# Mutating a nanobody against ribosomal protein uS7

The target is small ribosomal subunit protein uS7 from *Halococcus morrhuae*.

Target sequence: MSESEAPEPDQPAGAEEATGAKLFERWDVTGIEYDDPSTERYITVTPVEHTMGRHAGKQFQKSEISIVERLINRLMQTDENTGKKQQATRIVRNAFDLIAERTEESPVQVLVSAVENAAPREETVRLKYGGISVPQAVDVAPQRRVDQALKFIAEGTHSASFKSPTDAHEALAEQLTGAANYDVQTYAVNQKEEKERVAAAAR

Starting nanobody, numbered sequentially like the target: EVQLVESGGGLVQAGGSLGLSCSASGLIFRRYIMGWYRQAPGKQREFVARIMPLGKTNYADTVKGRFTISRDNAKNTVYLQMNSLKPEDTAVYYCSSSRGLYDDYWGQGTLVTVSS

The predicted pose of the binder on its target:
């Protein structure tokens, strides 16, 4: 049975909450450090894990939605979690607990760093010249960079937990921690690096 | 230009201790995996220890429990504390930094000699 945890919809201008509001009732969302100014405004951090869905009558632009909610939504799109927002939220909550146990860092900060590190800045598109499809390097828009980072994180989580004794929350914790460390053995970082390498070769 | 400069090498008796440091410049230090490798005469360079941006460490089995790697991001410096040294620890020790598949840098090395 689904439970709503979002008493109020988040707003970008009001993303800064009063002192004491905490994500999952545990994690401080203030003081987050960003290393990449180009994506900073597209990585929104708020103390709620989701809006009241569409039942609250509000629609948000993608950049106005909390990065935690965007991650939850991406996890819902894997085979294991399709249509199960409560289950995906529990996966993220449990992964955050594990990250805090394993590191001395805020899991919110780890998530932000992971997204920044997994966000490819260049990719290829295929252009047609007389019926021949040719790859060409293009810069990736900041919103799409964040989208692709979340995609890679969710894909890596699914790959590590599907038909495996590794639980989804364990796989997510490993994916986020590895990406925050910029560890190239991490699926998300590897995918980001490969996408940029292929784009560099297409220049 | 990226530079990694090791210091602290020298001669030490077996069972003794020695601290190495490596000062980095020309890179955003906190973003890099920092590490130590060593090369004994006539042997291939081998991994000793590494420390991730978030502080997680890894050690070669041959040094685990005796060596400790640490980093100070404010000083752009990585350290290797070596305890219970053995003659087989004699080598040139190299500081390394890496980020991604292609962004690797090395220091010039510092000699550690452990006498029996």
């Amino acid at each position: 049975m689904s439970e709503s945890e979002a008493p109020e919809p988040d707003q970008p201008a009001g993303a800064e909450e009063a002192t004491g509001a905490k994500l999952f009732e545990r994690w401080d969302v203030t003081g987050i450090e960003y290393d990449d100014p180009s994506t900073e405004r597209y990585i929104t951090v708020t103390p709620v894990e989701h809006t009241m869905g569409r039942h609250a009558g509000k629609q948000f632009q993608k950049s106005e939605i909390s990065i935690v909610e965007r991650l939850i939504n991406r996890l819902m799109q894997t085979d294991e979690n399709t249509g199960k927002k409560q289950q995906a939220t529990r996966i993220v909550r449990n992964a955050f607990d594990l990250i805090a146990e394993r590191t001395e860092e805020s899991p919110v900060q780890v998530l932000v760093s992971a997204v920044e590190n997994a966000a490819p800045r260049e990719e290829t598109v295929r252009l047609k010249y007389g019926g021949i499809s040719v790859p060409q390097a293009v810069d990736v828009a900041p919103q799409r960079r964040v989208d692709q980072a979340l995609k890679f994180i969710a894909e890596g989580t699914h790959s590590a937990s599907f038909k495996s004794p590794t639980d989804a929350h364990e796989a997510l914790a490993e994916q986020l921690t590895g990406a925050a460390n910029y560890d190239v053995q991490t699926y998300a970082v590897n995918q980001k690096e490969e996408k940029e390498r292929v784009a560099a070769a297409a220049r | 230009e990226v530079q990694l400069v090791e210091s602290g090498g020298g001669l030490v008796q077996a069972g003794g201790s020695l601290g190495l440091s490596c000062s980095a410049s020309g890179l955003i230090f906190r973003r890099y995996i920092m590490g130590w490798y060593r090369q004994a005469p006539g042997k291939q360079r081998e991994f000793v220890a590494r420390i991730m941006p978030l502080g997680k460490t890894n050690y070669a089995d041959t040094v685990k429990g005796r060596f400790t790697i640490s980093r100070d991001n404010a000083k752009n410096t990585v350290y290797l504390q070596m305890n219970s040294l053995k003659p087989e620890d004699t080598a040139v020790y190299y500081c390394s930094s890496s980020r991604g598949l292609y962004d690797d840098y090395w220091g010039q090395g510092t000699l550690v000699t452990v006498s029996s």

Every structure here, and every gain, loss or tie in binding, is a computational estimate rather than a measurement.

## 1. p.Gly100Tyr

True or false: the p.Gly100Tyr variant would outperform its parent, the starting nanobody. False, it is predicted to underperform.

Gly100, in the binder's CDR3 loop, only brushes the target's Tyr182, Val184 and Glu193. With tyrosine there, no reliable binding pose emerges. Glycine has no side chain and allows unusual backbone angles, so an aromatic ring may crowd the site or strain the loop. The parent stays.

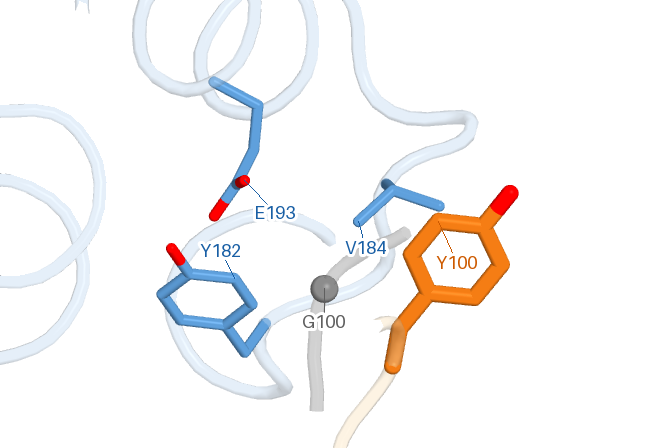
The p.Gly100Tyr site near target Tyr182, Val184 and Glu193, with the old residue gray, the new one orange and the target's residues blue. Throughout, dashed lines are the polar contacts of just the one model drawn; the discussion ignores those that don't recur across predictions.

## 2. p.Leu101Arg

Does p.Leu101Arg compromise binding? It doesn't; it is predicted to strengthen it.

Leu101 in CDR3 rests against the target's Val184. Arginine instead hydrogen-bonds to target Asn190 and makes a backbone hydrogen bond with target Glu193. Its long side chain with a charged tip probably suits this polar stretch of helix better than leucine does. This variant becomes the parent.

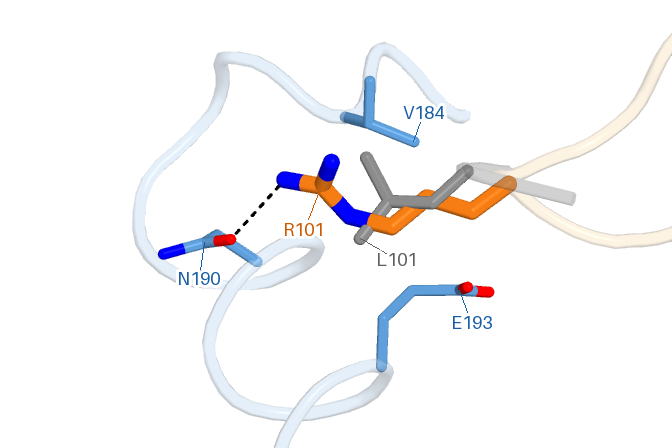
The p.Leu101Arg site with target Val184, Asn190 and Glu193.

## 3. p.Leu54Ser

Does p.Leu54Ser strengthen the nanobody's hold on the target? No, predicted binding gets much weaker.

Leu54 in CDR2 packs against the target's Asn181 and hydrogen-bonds to it through the backbone. The serine variant has no dependable pose. Serine could in principle keep a backbone bond, so the missing hydrophobic bulk is the likelier problem. Leucine stays.

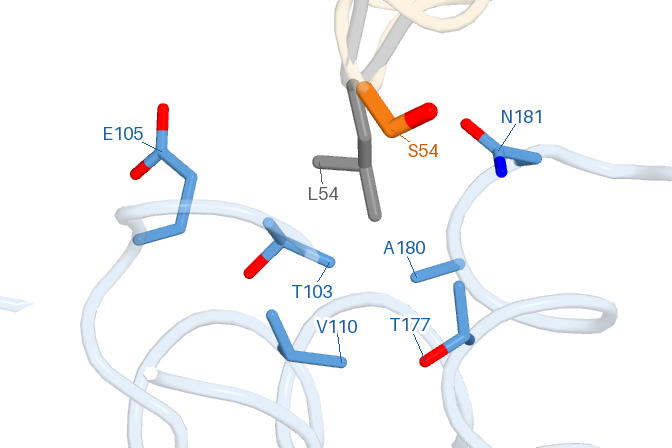
The p.Leu54Ser variant laid onto the parent's pose, near target Val110, Thr177 and Asn181.

## 4. p.Pro53Phe and p.Leu54Ile

Is the pairing of p.Pro53Phe and p.Leu54Ile affinity-enhancing, affinity-reducing or neutral? Strongly affinity-reducing, by prediction.

Both original CDR2 residues lean on the target's Asn181, and the double variant cannot be placed with confidence. Phenylalanine trades proline's backbone constraint for a large ring, while isoleucine branches closer to the backbone than leucine. Either could spoil the fit, and neither is kept.

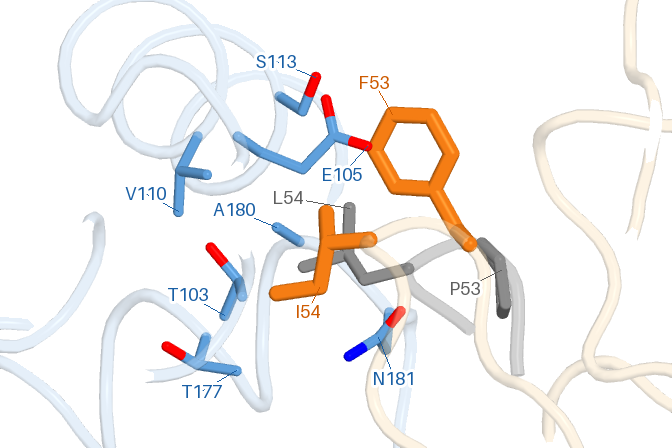
The p.Leu54Ile and p.Pro53Phe sites near target Val110, Thr177, Ala180 and Asn181.

## 5. p.Arg31Lys and p.Arg101Leu

Relative to the parent, would p.Arg31Lys with p.Arg101Leu raise or lower binding? Lower it sharply, the prediction says.

In the parent, Arg31 of CDR1 packs against the target's Asp35 and forms a salt bridge with it, while Arg101 bonds to target Asn190 and Glu193. The variant yields no convincing pose. Lysine keeps the charge but has fewer hydrogen-bonding options, and leucine has no polar tip, so both loops may lose purchase. Both mutations are dropped.

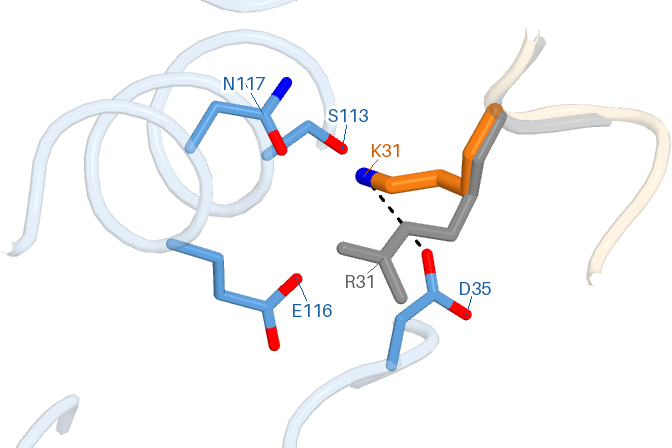
The p.Arg31Lys site with target Asp35, Ser113, Glu116 and Asn117.

## 6. p.Gly100Leu

Would p.Gly100Leu tighten or loosen the grip? It is expected to loosen it considerably.

Glycine's faint contact with target Tyr182, Val184 and Glu193 gives way to an uncertain placement of the whole nanobody. Leucine is smaller than tyrosine and has no ring, so the difficulty seems to go beyond aromatics. The parent is unchanged.

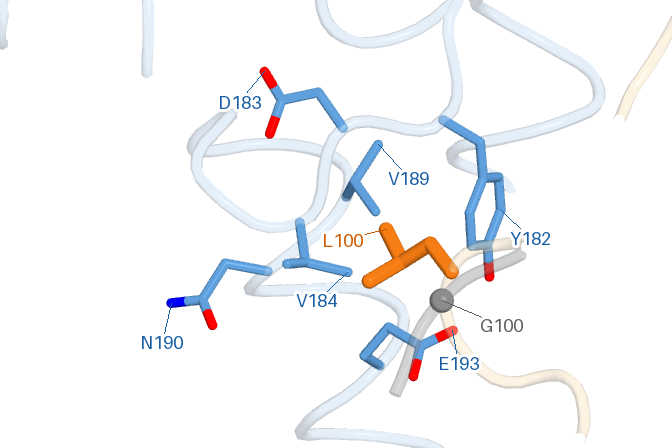
The p.Gly100Leu variant laid onto the parent's pose, near target Tyr182, Asp183, Val184 and Glu193.

## 7. p.Pro53Ser

True or false: p.Pro53Ser would beat the parent at binding. False, it is predicted to fall far short.

The binder's Pro53 sits against target Asn181, and with serine no trustworthy pose is found. Serine is small, so crowding is an unlikely cause. Proline's ring more plausibly supplies a packing surface and holds CDR2 in shape. Proline is retained.

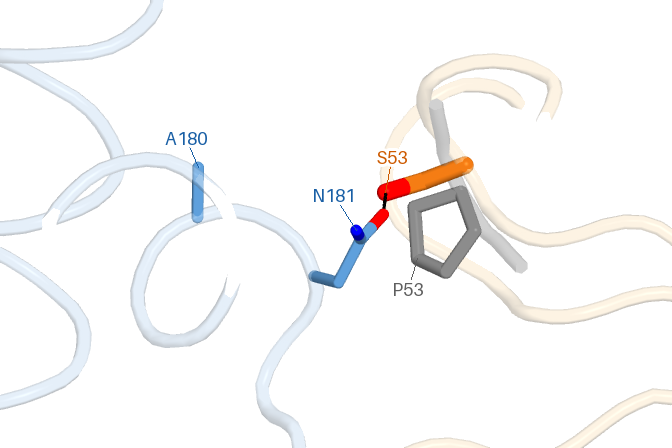
The p.Pro53Ser site beside target Ala180 and Asn181.

## 8. p.Gly100Ile

Does p.Gly100Ile harm binding? Yes, predicted binding is badly compromised.

Where the binder's glycine grazes target Tyr182, Val184 and Glu193, isoleucine leaves no credible complex. Its branched side chain restricts the backbone, which may be hard on a loop built around glycine. A residue with little contact need not have room to grow. The mutation is discarded.

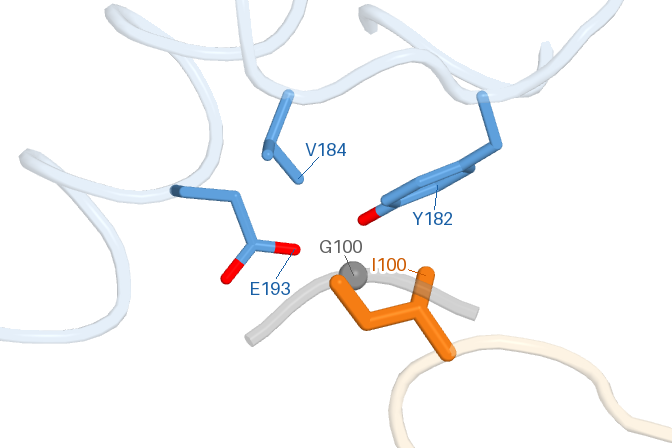
The p.Gly100Ile site near target Tyr182, Val184 and Glu193.

## 9. p.Pro53Lys

Does p.Pro53Lys help the nanobody hold on? No, the modelled hold is far weaker.

Proline's packing against target Asn181 again gives way to an unreliable pose. Long, charged lysine and small, neutral serine fare alike, which suggests that losing proline matters more than what replaces it. The parent stands.

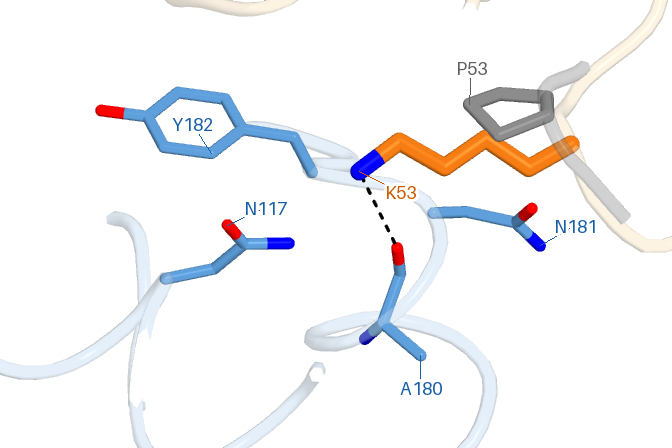
The p.Pro53Lys site near target Asn117, Ala180, Asn181 and Tyr182.

## 10. p.Met52Tyr

How does p.Met52Tyr classify: enhancing, reducing or neutral? It is predicted to be affinity-enhancing.

Met52 in CDR2 packs against the target's Asn181. Tyrosine keeps that contact and extends to target Asp183, while the binder's Leu54 picks up packing with target Val110 and Thr177. The broad ring, with its polar hydroxyl, may cover this polar patch better and help seat the loop. This is the new parent.

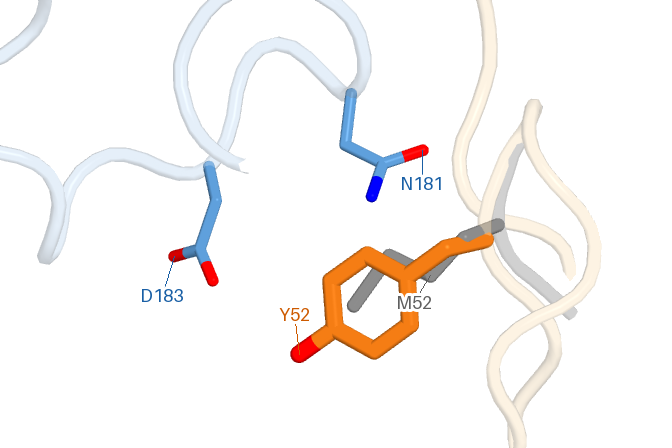
The p.Met52Tyr site with target Asn181 and Asp183.

## 11. p.Tyr52Met and p.Gly100Ala

Would p.Tyr52Met plus p.Gly100Ala be expected to raise or lower binding? Lower it, and by a wide margin.

The parent's Tyr52 covers target Asn181 and Asp183, and its Gly100 skims target Tyr182, Val184 and Glu193. The variant has no well-defined pose. Methionine alone would simply restore the previous parent, which does have one, so even alanine's methyl group appears too much at position 100. Neither mutation goes forward.

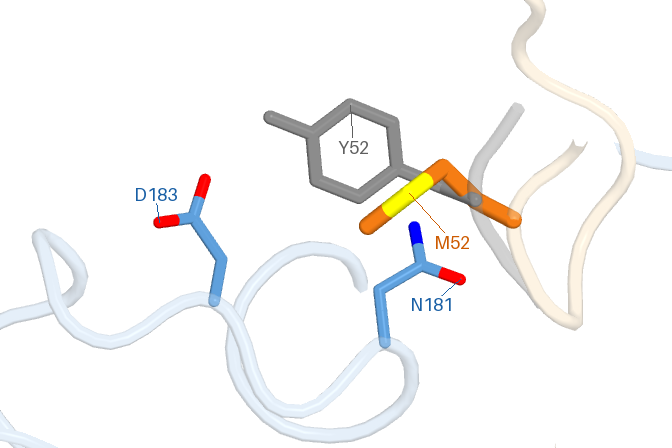
The p.Tyr52Met site with target Asn181 and Asp183.

## 12. p.Arg31Lys and p.Lys56Gln

Do p.Arg31Lys and p.Lys56Gln together tighten or loosen the grip? They are predicted to tighten it.

The binder's Lys31 still packs against target Asp35 but lacks arginine's salt bridge. In CDR2, Lys56 has no consistent contact, whereas glutamine lightly touches target Arg102, Thr103, Thr177 and Asn181. Elsewhere, binder Ile33 now packs against target Asp183, and binder Gly100 gains a backbone-to-backbone hydrogen bond with target Tyr182.

Removing a positive charge near the target's Arg102 might help, but neither mutation can be credited alone. Lys31 also appears in the poorly ranked variant 5, so its effect may depend on context. Both mutations join the parent.

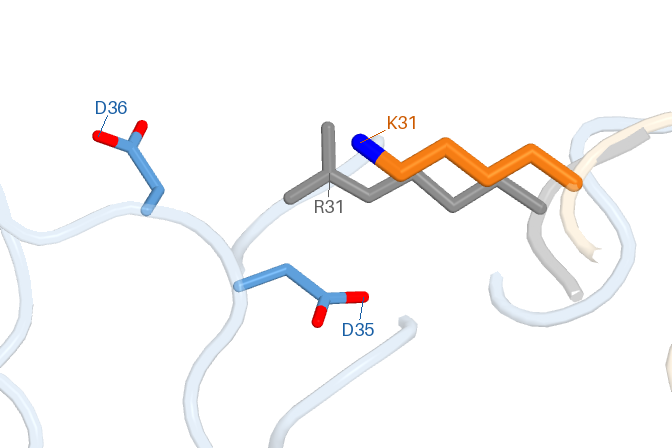
The p.Arg31Lys site with target Asp35 and Asp36.

## 13. p.Arg101Leu

True or false: p.Arg101Leu would improve on this parent. False, it is predicted to bind less well.

The binder's Arg101 now packs against target Val184, makes a backbone hydrogen bond with Glu193 and forms a salt bridge with Glu194, although the target's like-charged Arg197 is close. Leucine keeps only the Val184 contact. The binder also loses the Ile33 packing and the Gly100 backbone bond, suggesting that arginine steadies more than its own site. Arginine stays.

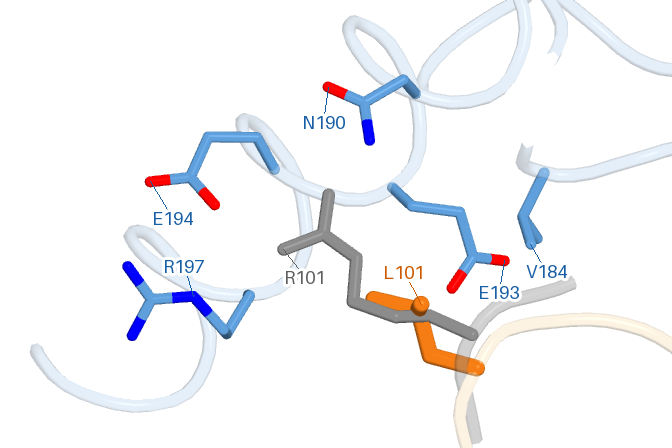
The p.Arg101Leu site with target Val184, Asn190, Glu193, Glu194 and Arg197.

## 14. p.Gly55Asn and p.Asn58Glu

Do p.Gly55Asn and p.Asn58Glu compromise binding? No, predicted binding is intact, at about the parent's level.

Neither original CDR2 residue touches the target steadily. Asn55 packs against and hydrogen-bonds to target Glu104, while the binder's Glu58 makes no lasting contact. The added bond brings no net gain, perhaps because it merely replaces bonds to water. The parent is kept.

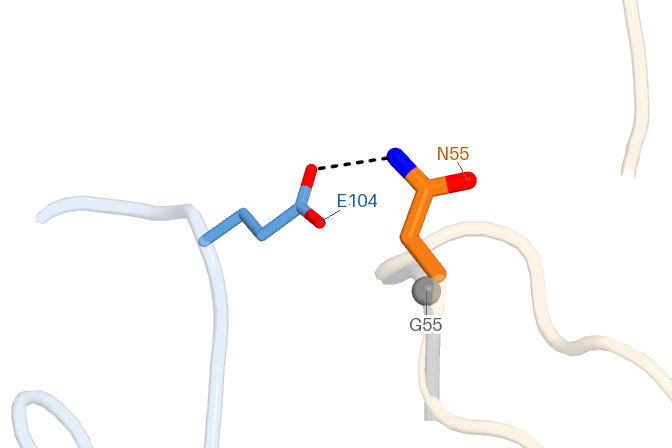
The p.Gly55Asn site with target Glu104.

## 15. p.Arg99Asn

Does p.Arg99Asn strengthen the hold on the target? No, computed binding drops steeply.

Arg99 in CDR3 packs against target Tyr182. The shorter asparagine only grazes that residue and target Asp35, and the pose shifts. The binder's Arg30 and Lys31 find salt bridges with target Glu33 and Glu116, respectively. However, its Ile33, Gly100 and Arg101 lose their respective contacts with target Asp183, Tyr182 and Val184. Arginine's reach probably keeps the nanobody seated, and the new charge pairs do not appear to compensate. The mutation is dropped.

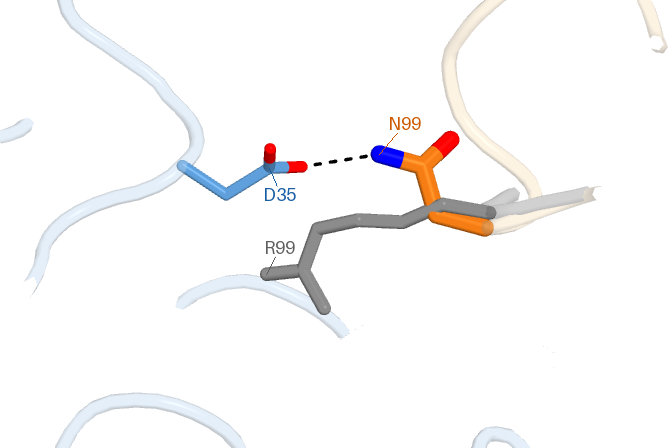
The p.Arg99Asn site near target Asp35, with the parent laid onto the variant's pose.

## What uS7 wants from a binder

The best design is variant 12, carrying p.Arg31Lys, p.Met52Tyr, p.Lys56Gln and p.Leu101Arg. It has a confidently modelled interface and is predicted to bind far better than the starting nanobody.

Final sequence: EVQLVESGGGLVQAGGSLGLSCSASGLIFRKYIMGWYRQAPGKQREFVARIYPLGQTNYADTVKGRFTISRDNAKNTVYLQMNSLKPEDTAVYYCSSSRGRYDDYWGQGTLVTVSS

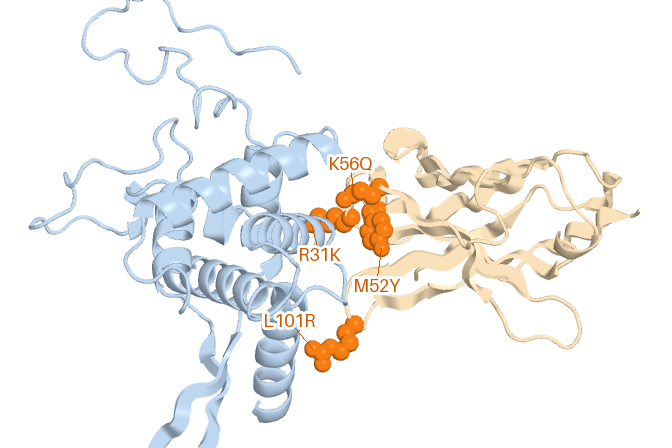
The final complex, with the target pale blue, the binder pale orange and side chains that differ from the start shown as orange spheres.

The predictions favor a binder centered on the target's loop from Tyr182 to Val184 and the helices beside it. In CDR2, that means aromatic Tyr52, rigid Pro53 and hydrophobic Leu54 gathered around target Asn181, with the leucine also reaching target Thr103, Val110 and Thr177.

In CDR3, they favor long Arg99 against target Tyr182, Gly100 bonding to that residue's backbone, and Arg101 spanning target Val184, Glu193 and Glu194. The binder's Tyr102 adds packing on target Glu193. In CDR1, Arg30 and Lys31 meet target Asp35, and Ile33 rests on target Asp183, though Lys31 is supported only in combination with Gln56.

The predictions argue against adding a side chain at binder position 100, replacing Pro53, shrinking Leu54 or Arg99, or giving up Arg101 for leucine. New polar contacts at the rim appear to be worth less than keeping this core in place.